Sequence changes in a minibinder against a Bsp6I family restriction endonuclease

The target is a bacterial Bsp6I family restriction endonuclease.

Target sequence: MNVSKVTKDRYTKIIDLYPVWKYLTNHIKNIYTRGVNFHESFSEIIVCYVNDYYLSSGNGSEDALTNDFKKVQIKATSNWNLDITSFGPKSEFDILEFARLDQTQDLLYLYKIPIDDLKMINVNSHNTFEKFQKDGKRPRLSIIKNYIEKYGIKHYAVVSLQTGDIIKSDIA

Starting binder: QHAAADADRRARYREEAEAELDELAEILGLPPEEAEWIRRRFFPNGADDELVEIAFEFLREAAEEVERAARRRQ

This is the structural model for those sequences.
Amino acid sequence: MNVSKVTKDRYTKIIDLYPVWKYLTNHIKNIYTRGVNFHESFSEIIVCYVNDYYLSSGNGSEDALTNDFKKVQIKATSNWNLDITSFGPKSEFDILEFARLDQTQDLLYLYKIPIDDLKMINVNSHNTFEKFQKDGKRPRLSIIKNYIEKYGIKHYAVVSLQTGDIIKSDIA
Amino acid sequence: QHAAADADRRARYREEAEAELDELAEILGLPPEEAEWIRRRFFPNGADDELVEIAFEFLREAAEEVERAARRRQ
């Protein structure tokens, strides 16, 4: 098991790379109408630093571990209004960390979703996340629409990608 | 002697990384001042930094997207 804590230096460095990604994705969009994917290292490093998770360095099923070794899956979207988030048909984890980028303000909003909540979310009108996985299918759904907006879920933290400042919320 | 060998490896890696950045900047159509701004951000601490490799991953992805888009227009 290759896991490690994210140092402040590593966190600071990934924050420093964000302006490069932002410039590049916008430069490409201006020419070709498609941007560059928001690289998973941004959300993985940032989420693990904020939560003091162990970050996995392998290609294993989990992206991170909590201090008490619960399995964490980390997903992100650079589209504030609508995501299409995909999961493995056999992936097993306890917590979904979902990072939602507001590119206008350069703020990354962090949401924490227990697996028990995720399992009950409808992927379509007939089947839940849990049903999709039990059938060996890959769930693809909007976490924004089907969970966050539907149930009024609040973020637990906001990270400034300009400064690296972390603002933790008093969550209801 | 280990220090000299390490310095040589770092210098060679940096030289190769800067050459790749020049190539990618040309493909991406980056203005010279923007390419220089990116270079200064990548290399203040040396070219063997893990985070520099992450940056090259998304630069290469961007270059591939530009090339795919150009082919779609033919």
């Amino acid at each position: 098991m290759n896991v490690s804590k994210v140092t402040k230096d590593r966190y600071t460095k990934i924050i420093d790379l964000y302006p490069v990604w932002k410039y590049l994705t916008n430069h490409i969009k201006n020419i070709y109408t498609r941007g560059v994917n928001f690289h998973e290292s941004f959300s993985e490093i940032i989420v693990c630093y904020v939560n003091d998770y162990y970050l996995s360095s392998g290609n294993g099923s989990e992206d991170a571990l909590t201090n008490d070794f619960k399995k964490v899956q980390i997903k992100a979207t650079s589209n504030w209004n609508l995501d299409i988030t995909s999961f493995g048909p056999k992936s097993e984890f306890d917590i979904l960390e979902f990072a939602r980028l507001d590119q206008t303000q350069d703020l990354l909003y962090l949401y924490k979703i227990p697996i028990d909540d995720l399992k009950m979310i409808n992927v379509n009108s007939h089947n839940t996340f849990e049903k999709f996985q039990k059938d060996g299918k890959r769930p693809r759904l909007s976490i924004i629409k089907n969970y966050i907006e539907k149930y009024g879920i609040k973020h637990y933290a906001v990270v400034s990608l300009q400064t690296g400042d972390i603002i933790k919320s008093d969550i209801a | 002697q280990h220090a000299a060998a390490d310095a040589d490896r770092r210098a060679r890696y940096r030289e190769e990384a800067e050459a790749e950045l020049d190539e990618l900047a040309e493909i991406l159509g980056l203005p010279p001042e923007e390419a220089e701004w990116i270079r200064r951000r990548f290399f203040p601490n040396g070219a063997d930094d893990e985070l520099v490799e992450i940056a090259f991953e998304f630069l290469r992805e961007a270059a591939e997207e530009v090339e795919r888009a150009a082919r779609r227009r033919q």

Every structure and effect on binding reported here comes from computation, not experiment.

1. W37Y+I38L+E65W alters the starting binder, the first parent sequence. In helix 2, Trp37 covers the target's Pro19, Val20 and Tyr23, and Ile38 meets Val20; in helix 3, Glu65 pairs with the target's Arg34. All told, the variant is predicted to bind more weakly. Trp65 gains hydrophobic contacts but forfeits the salt bridge, while Tyr37 and Leu38 both leave Val20, which may outweigh that gain.

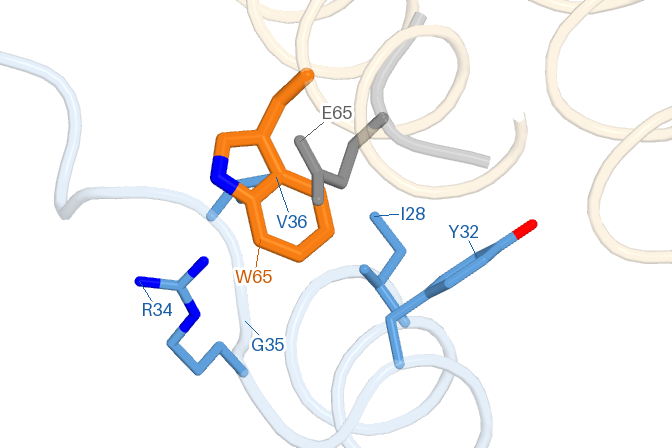
E65W (old side chain gray, new orange) with target residues Ile28, Tyr32, Arg34 and Val36 (blue). Each close-up shows one of several predicted models, with close polar atoms joined by dashes; the text follows the consensus of the predictions, so the two can differ.

2. E34P+D49E+A62E replaces Glu34 (helix 2), Asp49 (a loop) and Ala62 (helix 3), which contact the target's Tyr23, Lys13 and Leu24, respectively. The changes seem to diminish predicted affinity greatly. No reliable complex emerges, though a charge beside Leu24 or a proline within a helix could be responsible.

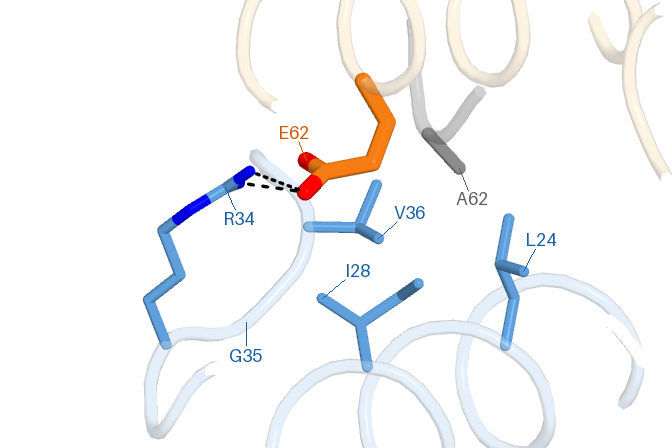
A62E with the target's Leu24, Ile28 and Val36.

3. E34V+E53R changes Glu34, beside the target's Tyr23, and Glu53, a helix 3 residue without a lasting target contact. This design outperforms the parent sequence in predicted binding and replaces it. Val34 keeps the Tyr23 contact and Arg53 finds no steady partner. A compact nonpolar group may suit the aromatic ring better than a carboxylate, although neither change is tested alone.

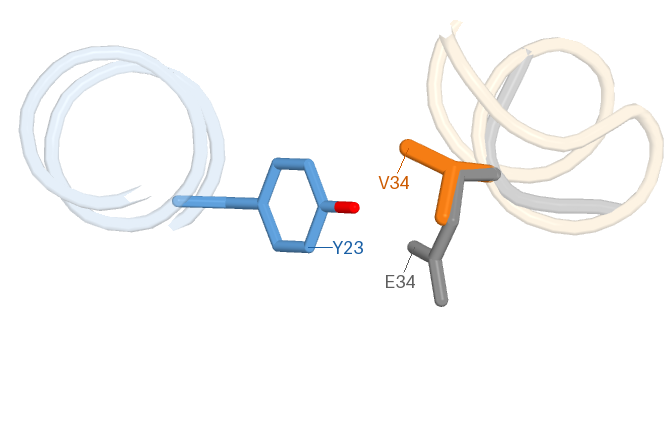
E34V with the target's Tyr23.

4. E61Q+V66Y+A69I alters helix 3, where Glu61 hydrogen-bonds to the target's Asn37, and Val66 and Ala69 lie against its Tyr32. Carrying these changes, the binder is probably weaker than the parent sequence. Gln61 bonds only to the backbone of Asn37, and Ala62 loses the target's Leu24. The larger residues still meet Tyr32 but may push the helix outward.

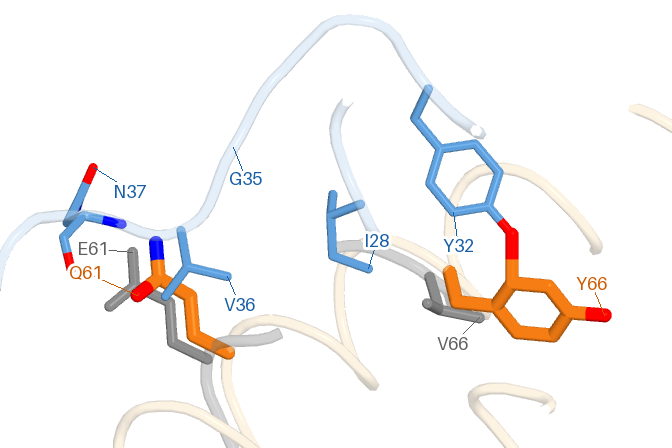
E61Q+V66Y with the target's Tyr32, Val36 and Asn37.

5. L51V+F58Y changes two helix 3 residues: Leu51 touches the target's Lys13 and Leu17, and Phe58 nestles among its Leu17, Val20, Trp21, Leu24, His39 and Phe42. Predicted binding goes down sharply. Val51 loses Leu17, while Tyr58 hydrogen-bonds to the His39 backbone and leaves much of the pocket. The added hydroxyl plausibly draws the ring from its hydrophobic seat.

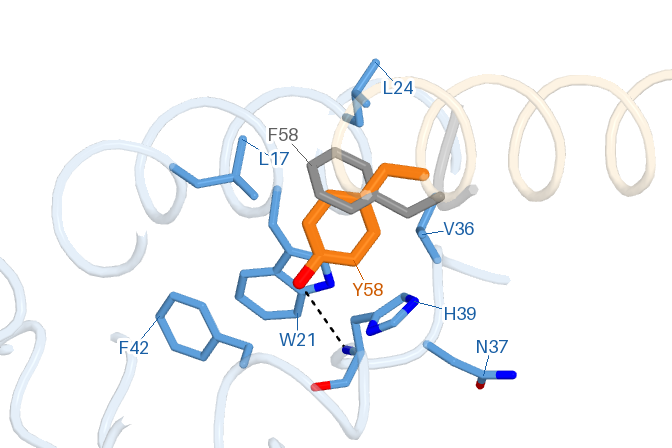
F58Y with the target's Trp21, Leu24, His39 and Phe42.

6. L30Q+A69S replaces Leu30, which reaches the target's His27 from the loop after helix 1, and Ala69, next to its Tyr32. The modelled variant associates far less readily than the parent sequence. Its placement is too uncertain to assign contacts, but both changes put polar groups where nonpolar ones met rings.

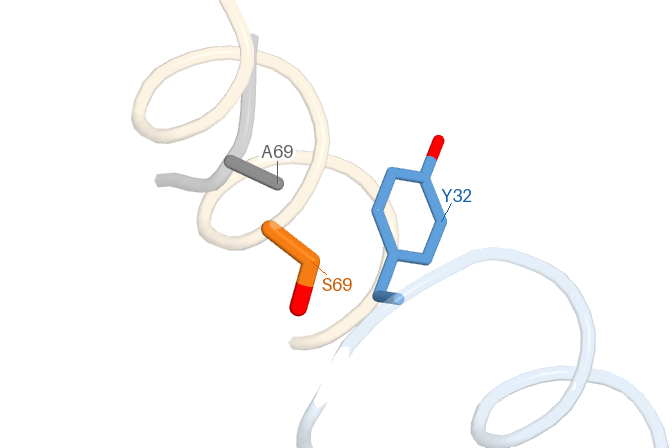
A69S with the target's Tyr32.

7. V34L+R68E changes Val34, against the target's Tyr23, and Arg68 in helix 3, near the target's like-charged Arg34. Overall, the design is expected to bind much more weakly. Glu68 removes the repulsion but forms no stable pair. Leu34 retains Tyr23, yet the binder's Trp37 loses the target's Pro19, suggesting that the longer side chain displaces helix 2.

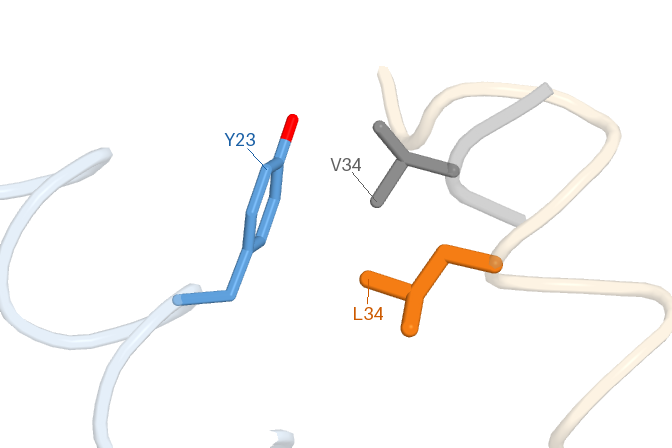
V34L with the target's Tyr23.

8. W37E+E61A removes the indole covering the target's Pro19, Val20 and Tyr23, and the carboxylate bonded to its Asn37. The pair appears to reduce predicted affinity. Glu37 makes no lasting contact and Ala61 only grazes the target's Val36, so lost packing and lost hydrogen bonds may both contribute.

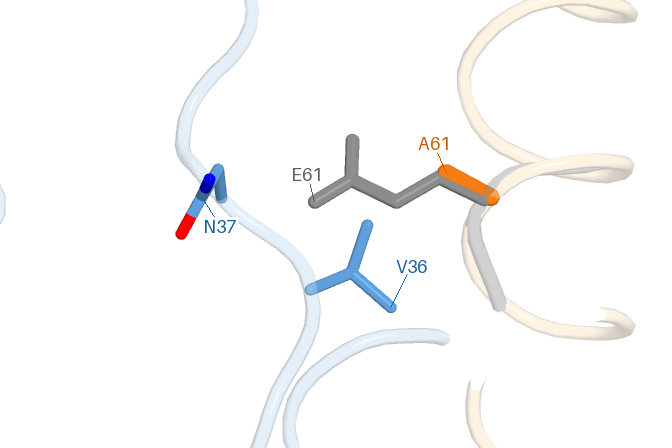
E61A with the target's Val36 and Asn37.

9. L30S+E61I+A62Y replaces Leu30, by the target's His27; Glu61, by its Val36 and Asn37; and Ala62, against its Leu24 and Ile28. This binder falls far short of the parent sequence in predicted binding. No trustworthy arrangement is found, but tyrosine may be too large for position 62, and serine too polar for position 30.

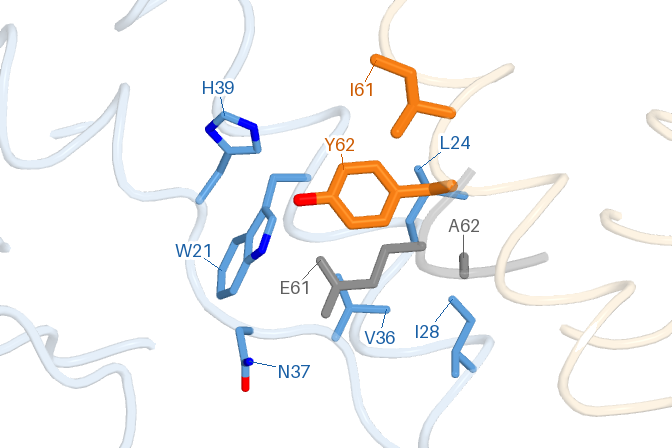
E61I+A62Y with the target's Leu24, Ile28, Val36 and Asn37.

10. N45Q+A62L+E65Y changes Asn45 (helix 2), which has no steady partner, Ala62, facing the target's Leu24 and Ile28, and Glu65, touching its Arg34. The result is probably a weaker binder. Gln45 stays unengaged, Leu62 and Tyr65 reach the target's Val36, and Tyr65 bonds to the Arg34 backbone. However, the binder's Ile54 and Glu57 lose the target's His39, as though the added bulk tilts helix 3.

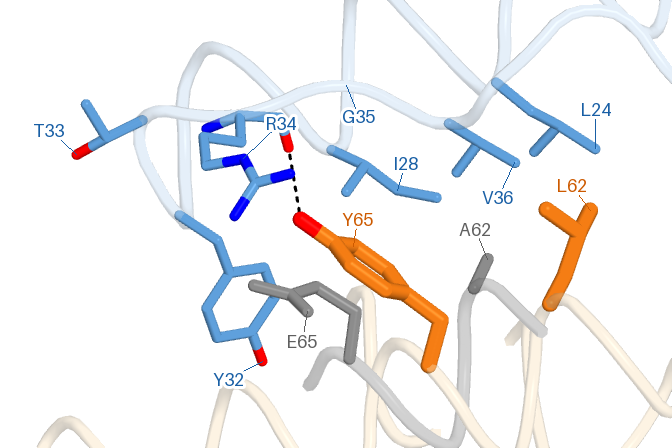
A62L+E65Y with the target's Leu24, Ile28, Arg34 and Val36.

11. W37V+I38V shrinks both helix 2 residues over the target's Val20, including the tryptophan that also spans Pro19 and Tyr23. Computed binding drops steeply. Val38 still meets Val20, but Val37 scarcely reaches it. As with tyrosine and glutamate at position 37, losing the broad indole is a likely cost.

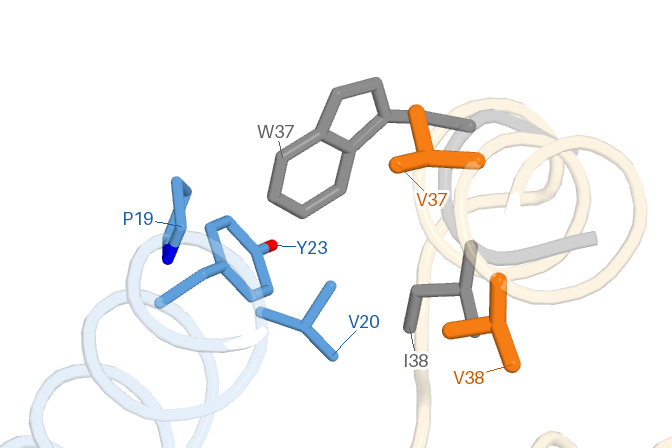
W37V+I38V with the target's Pro19, Val20 and Tyr23.

12. L30I+L51S changes Leu30, against the target's His27, and Leu51, against its Lys13 and Leu17. The variant is predicted to associate more readily and becomes the parent sequence. Ile30 brushes the target's Tyr23, Leu24 and His27, while Ser51 keeps both of leucine's partners. The binder's Asn45 and Asp49 close in on Lys13, perhaps because serine leaves room, and its Arg41 gains a salt bridge to the target's Asp16.

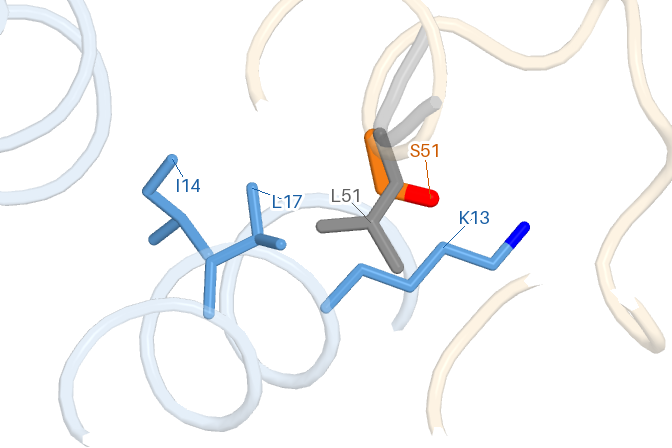
L51S with the target's Lys13, Ile14 and Leu17.

13. F42H+A55L+A70E replaces Phe42 in helix 2, on the target's Leu17 and Val20, and two helix 3 alanines: Ala55 skims Leu17, and Ala70 has no steady partner. Taken together, the changes give stronger predicted binding, and the design becomes the parent sequence. His42 meets the target's Asp16 and Leu17, Leu55 rests firmly on Leu17, and Glu70 hydrogen-bonds to its Tyr32. These gains may jointly offset the loss of the Arg41 salt bridge.

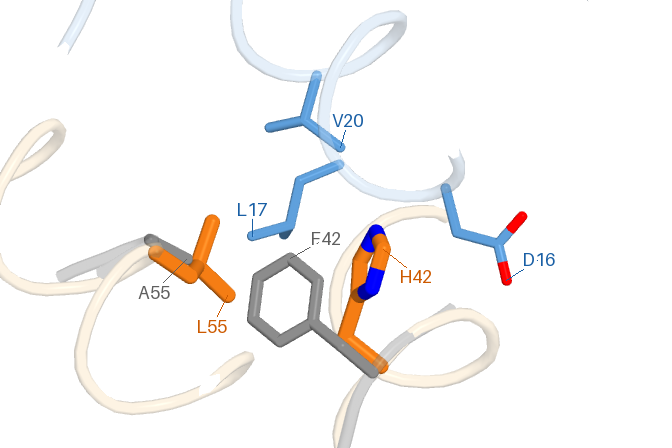
F42H+A55L with the target's Asp16, Leu17 and Val20.

14. L28V+F56L+E61A changes Leu28 in helix 1, whose backbone bonds to the target's His27; Phe56 in helix 3, without a steady contact; and Glu61, now only grazing the target's His39. The combination seems to lower predicted affinity. Val28 keeps the bond, Leu56 remains unengaged and Ala61 brushes the target's Val36. Indirect effects may matter more, since the binder's Phe58 loses Val20 and its Asn45 and Ser51 lose Lys13.

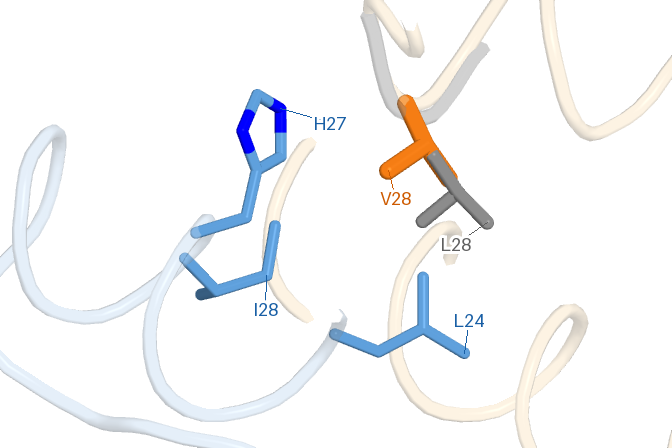
L28V with the target's Leu24, His27 and Ile28.

15. R14I+L59F replaces Arg14 in helix 1, which has no lasting target contact, and Leu59 in helix 3, against the target's Leu24. In the model, this design binds far less well than the parent sequence. Ile14 gains no partner and Phe59 retains Leu24. The target's Lys13 switches its salt bridge from the binder's Asp49 to Asp48 and loses Asn45 and Ser51, possibly because the ring shifts the binder.

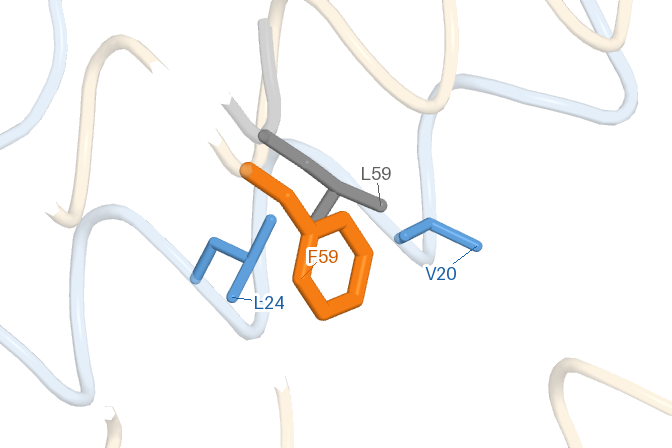
L59F with the target's Val20 and Leu24.

16. V34M+V66L lengthens Val34 and Val66, which rest on the target's Tyr23 and Tyr32, respectively. The resulting binder is probably much weaker than the parent sequence. Both contacts persist and Met34 also reaches the target's Val20, but the binder's Trp37 loses Pro19 and its Arg41 loses the Asp16 backbone. Leu34 came with the same losses, which suggests crowding at position 34.

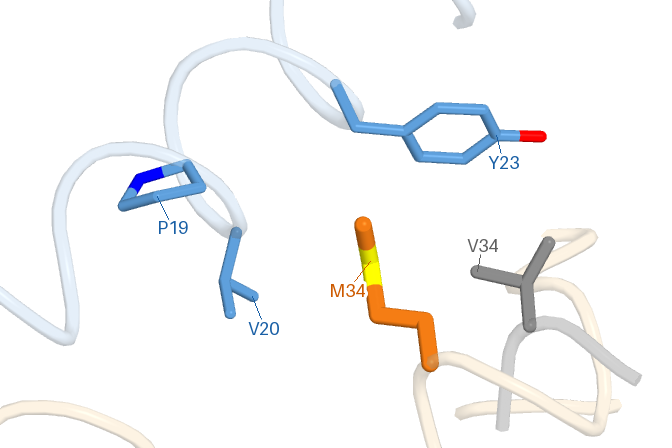
V34M with the target's Pro19, Val20 and Tyr23.

17. L59F+E61A changes Leu59, on the target's Leu24, and Glu61, at the edge of its His39. Expected binding falls markedly. Phe59 keeps Leu24 and Ala61 skims the target's Val36, while the contacts around its Lys13 rearrange as in design 15, implicating the shared phenylalanine.

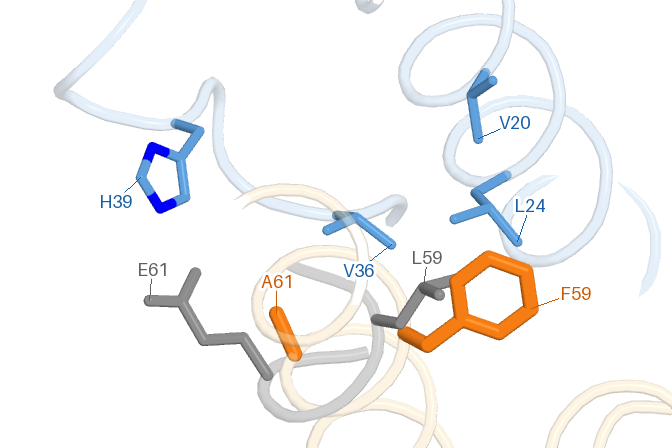
L59F+E61A with the target's Leu24, Val36 and His39.

18. L59F+A69G alters Leu59 and Ala69, neighbors of the target's Leu24 and Tyr32, respectively. The modelled design associates much less readily than the parent sequence. Phe59 touches the target's Val20 and Leu24, and Gly69 hardly reaches Tyr32. The Asp49 salt bridge to Lys13 breaks again, so phenylalanine is probably too bulky here, although it is never tested alone.

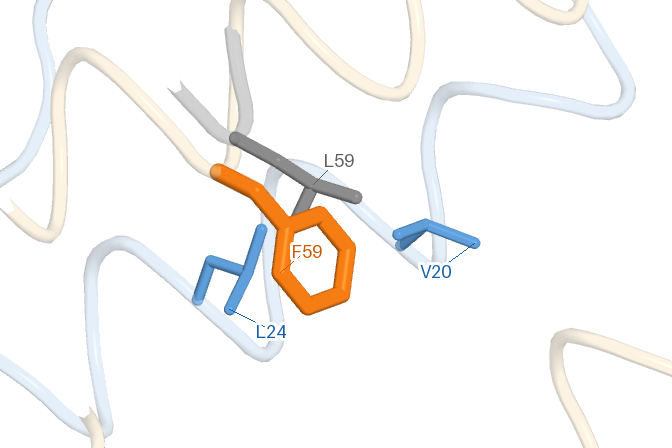
L59F with the target's Val20 and Leu24.

Design 13 is the best overall. It carries E34V+E53R+L30I+L51S+F42H+A55L+A70E, and its complex is confidently modelled, with far stronger predicted binding than the starting binder.

Final binder: QHAAADADRRARYREEAEAELDELAEILGIPPEVAEWIRRRHFPNGADDESVRILFEFLREAAEEVERAERRRQ

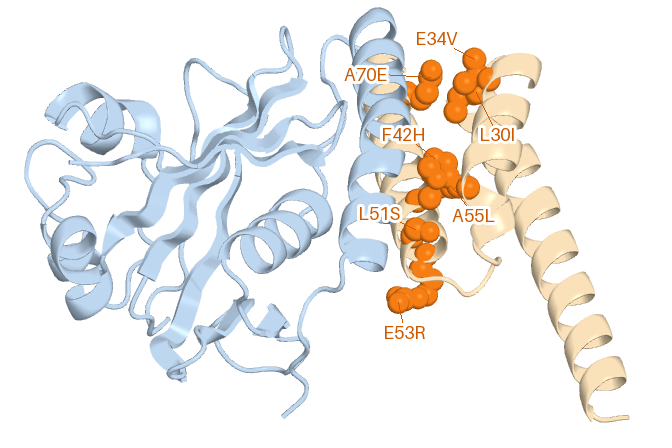
The final complex, with the target pale blue, the binder pale orange and the changed side chains as orange spheres.

The predictions favor a closely fitted hydrophobic center. The binder's Phe58 fills the pocket around the target's Trp21, Leu24 and Phe42, flanked by aliphatic Ile54, Leu55 and Leu59 and a small Ala62. On helix 2, the broad Trp37 and aliphatic Ile38 cover the target's Val20, with a compact valine at position 34 beside its Tyr23 and a nonpolar residue at position 30 nearby.

At the edges, they favor polar partners. The binder's Asp49 and Glu50 pair with the target's Lys13 and Arg10, with a small Ser51 alongside. Arg41 and His42 meet the target's Asp16, and Glu57 bonds to its His39. The target's Tyr32 is best served by compact Val66 and Ala69 together with a hydrogen bond from Glu70.

Because the changes come in groups, individual preferences remain inferences. Still, the predictions argue against replacing the binder's Trp37 or Glu61, adding a hydroxyl to Phe58, placing polar residues at position 30, or enlarging positions 59, 62, 65 and 66 or the valine at 34. Bulkier side chains often gain local contacts while others are lost elsewhere.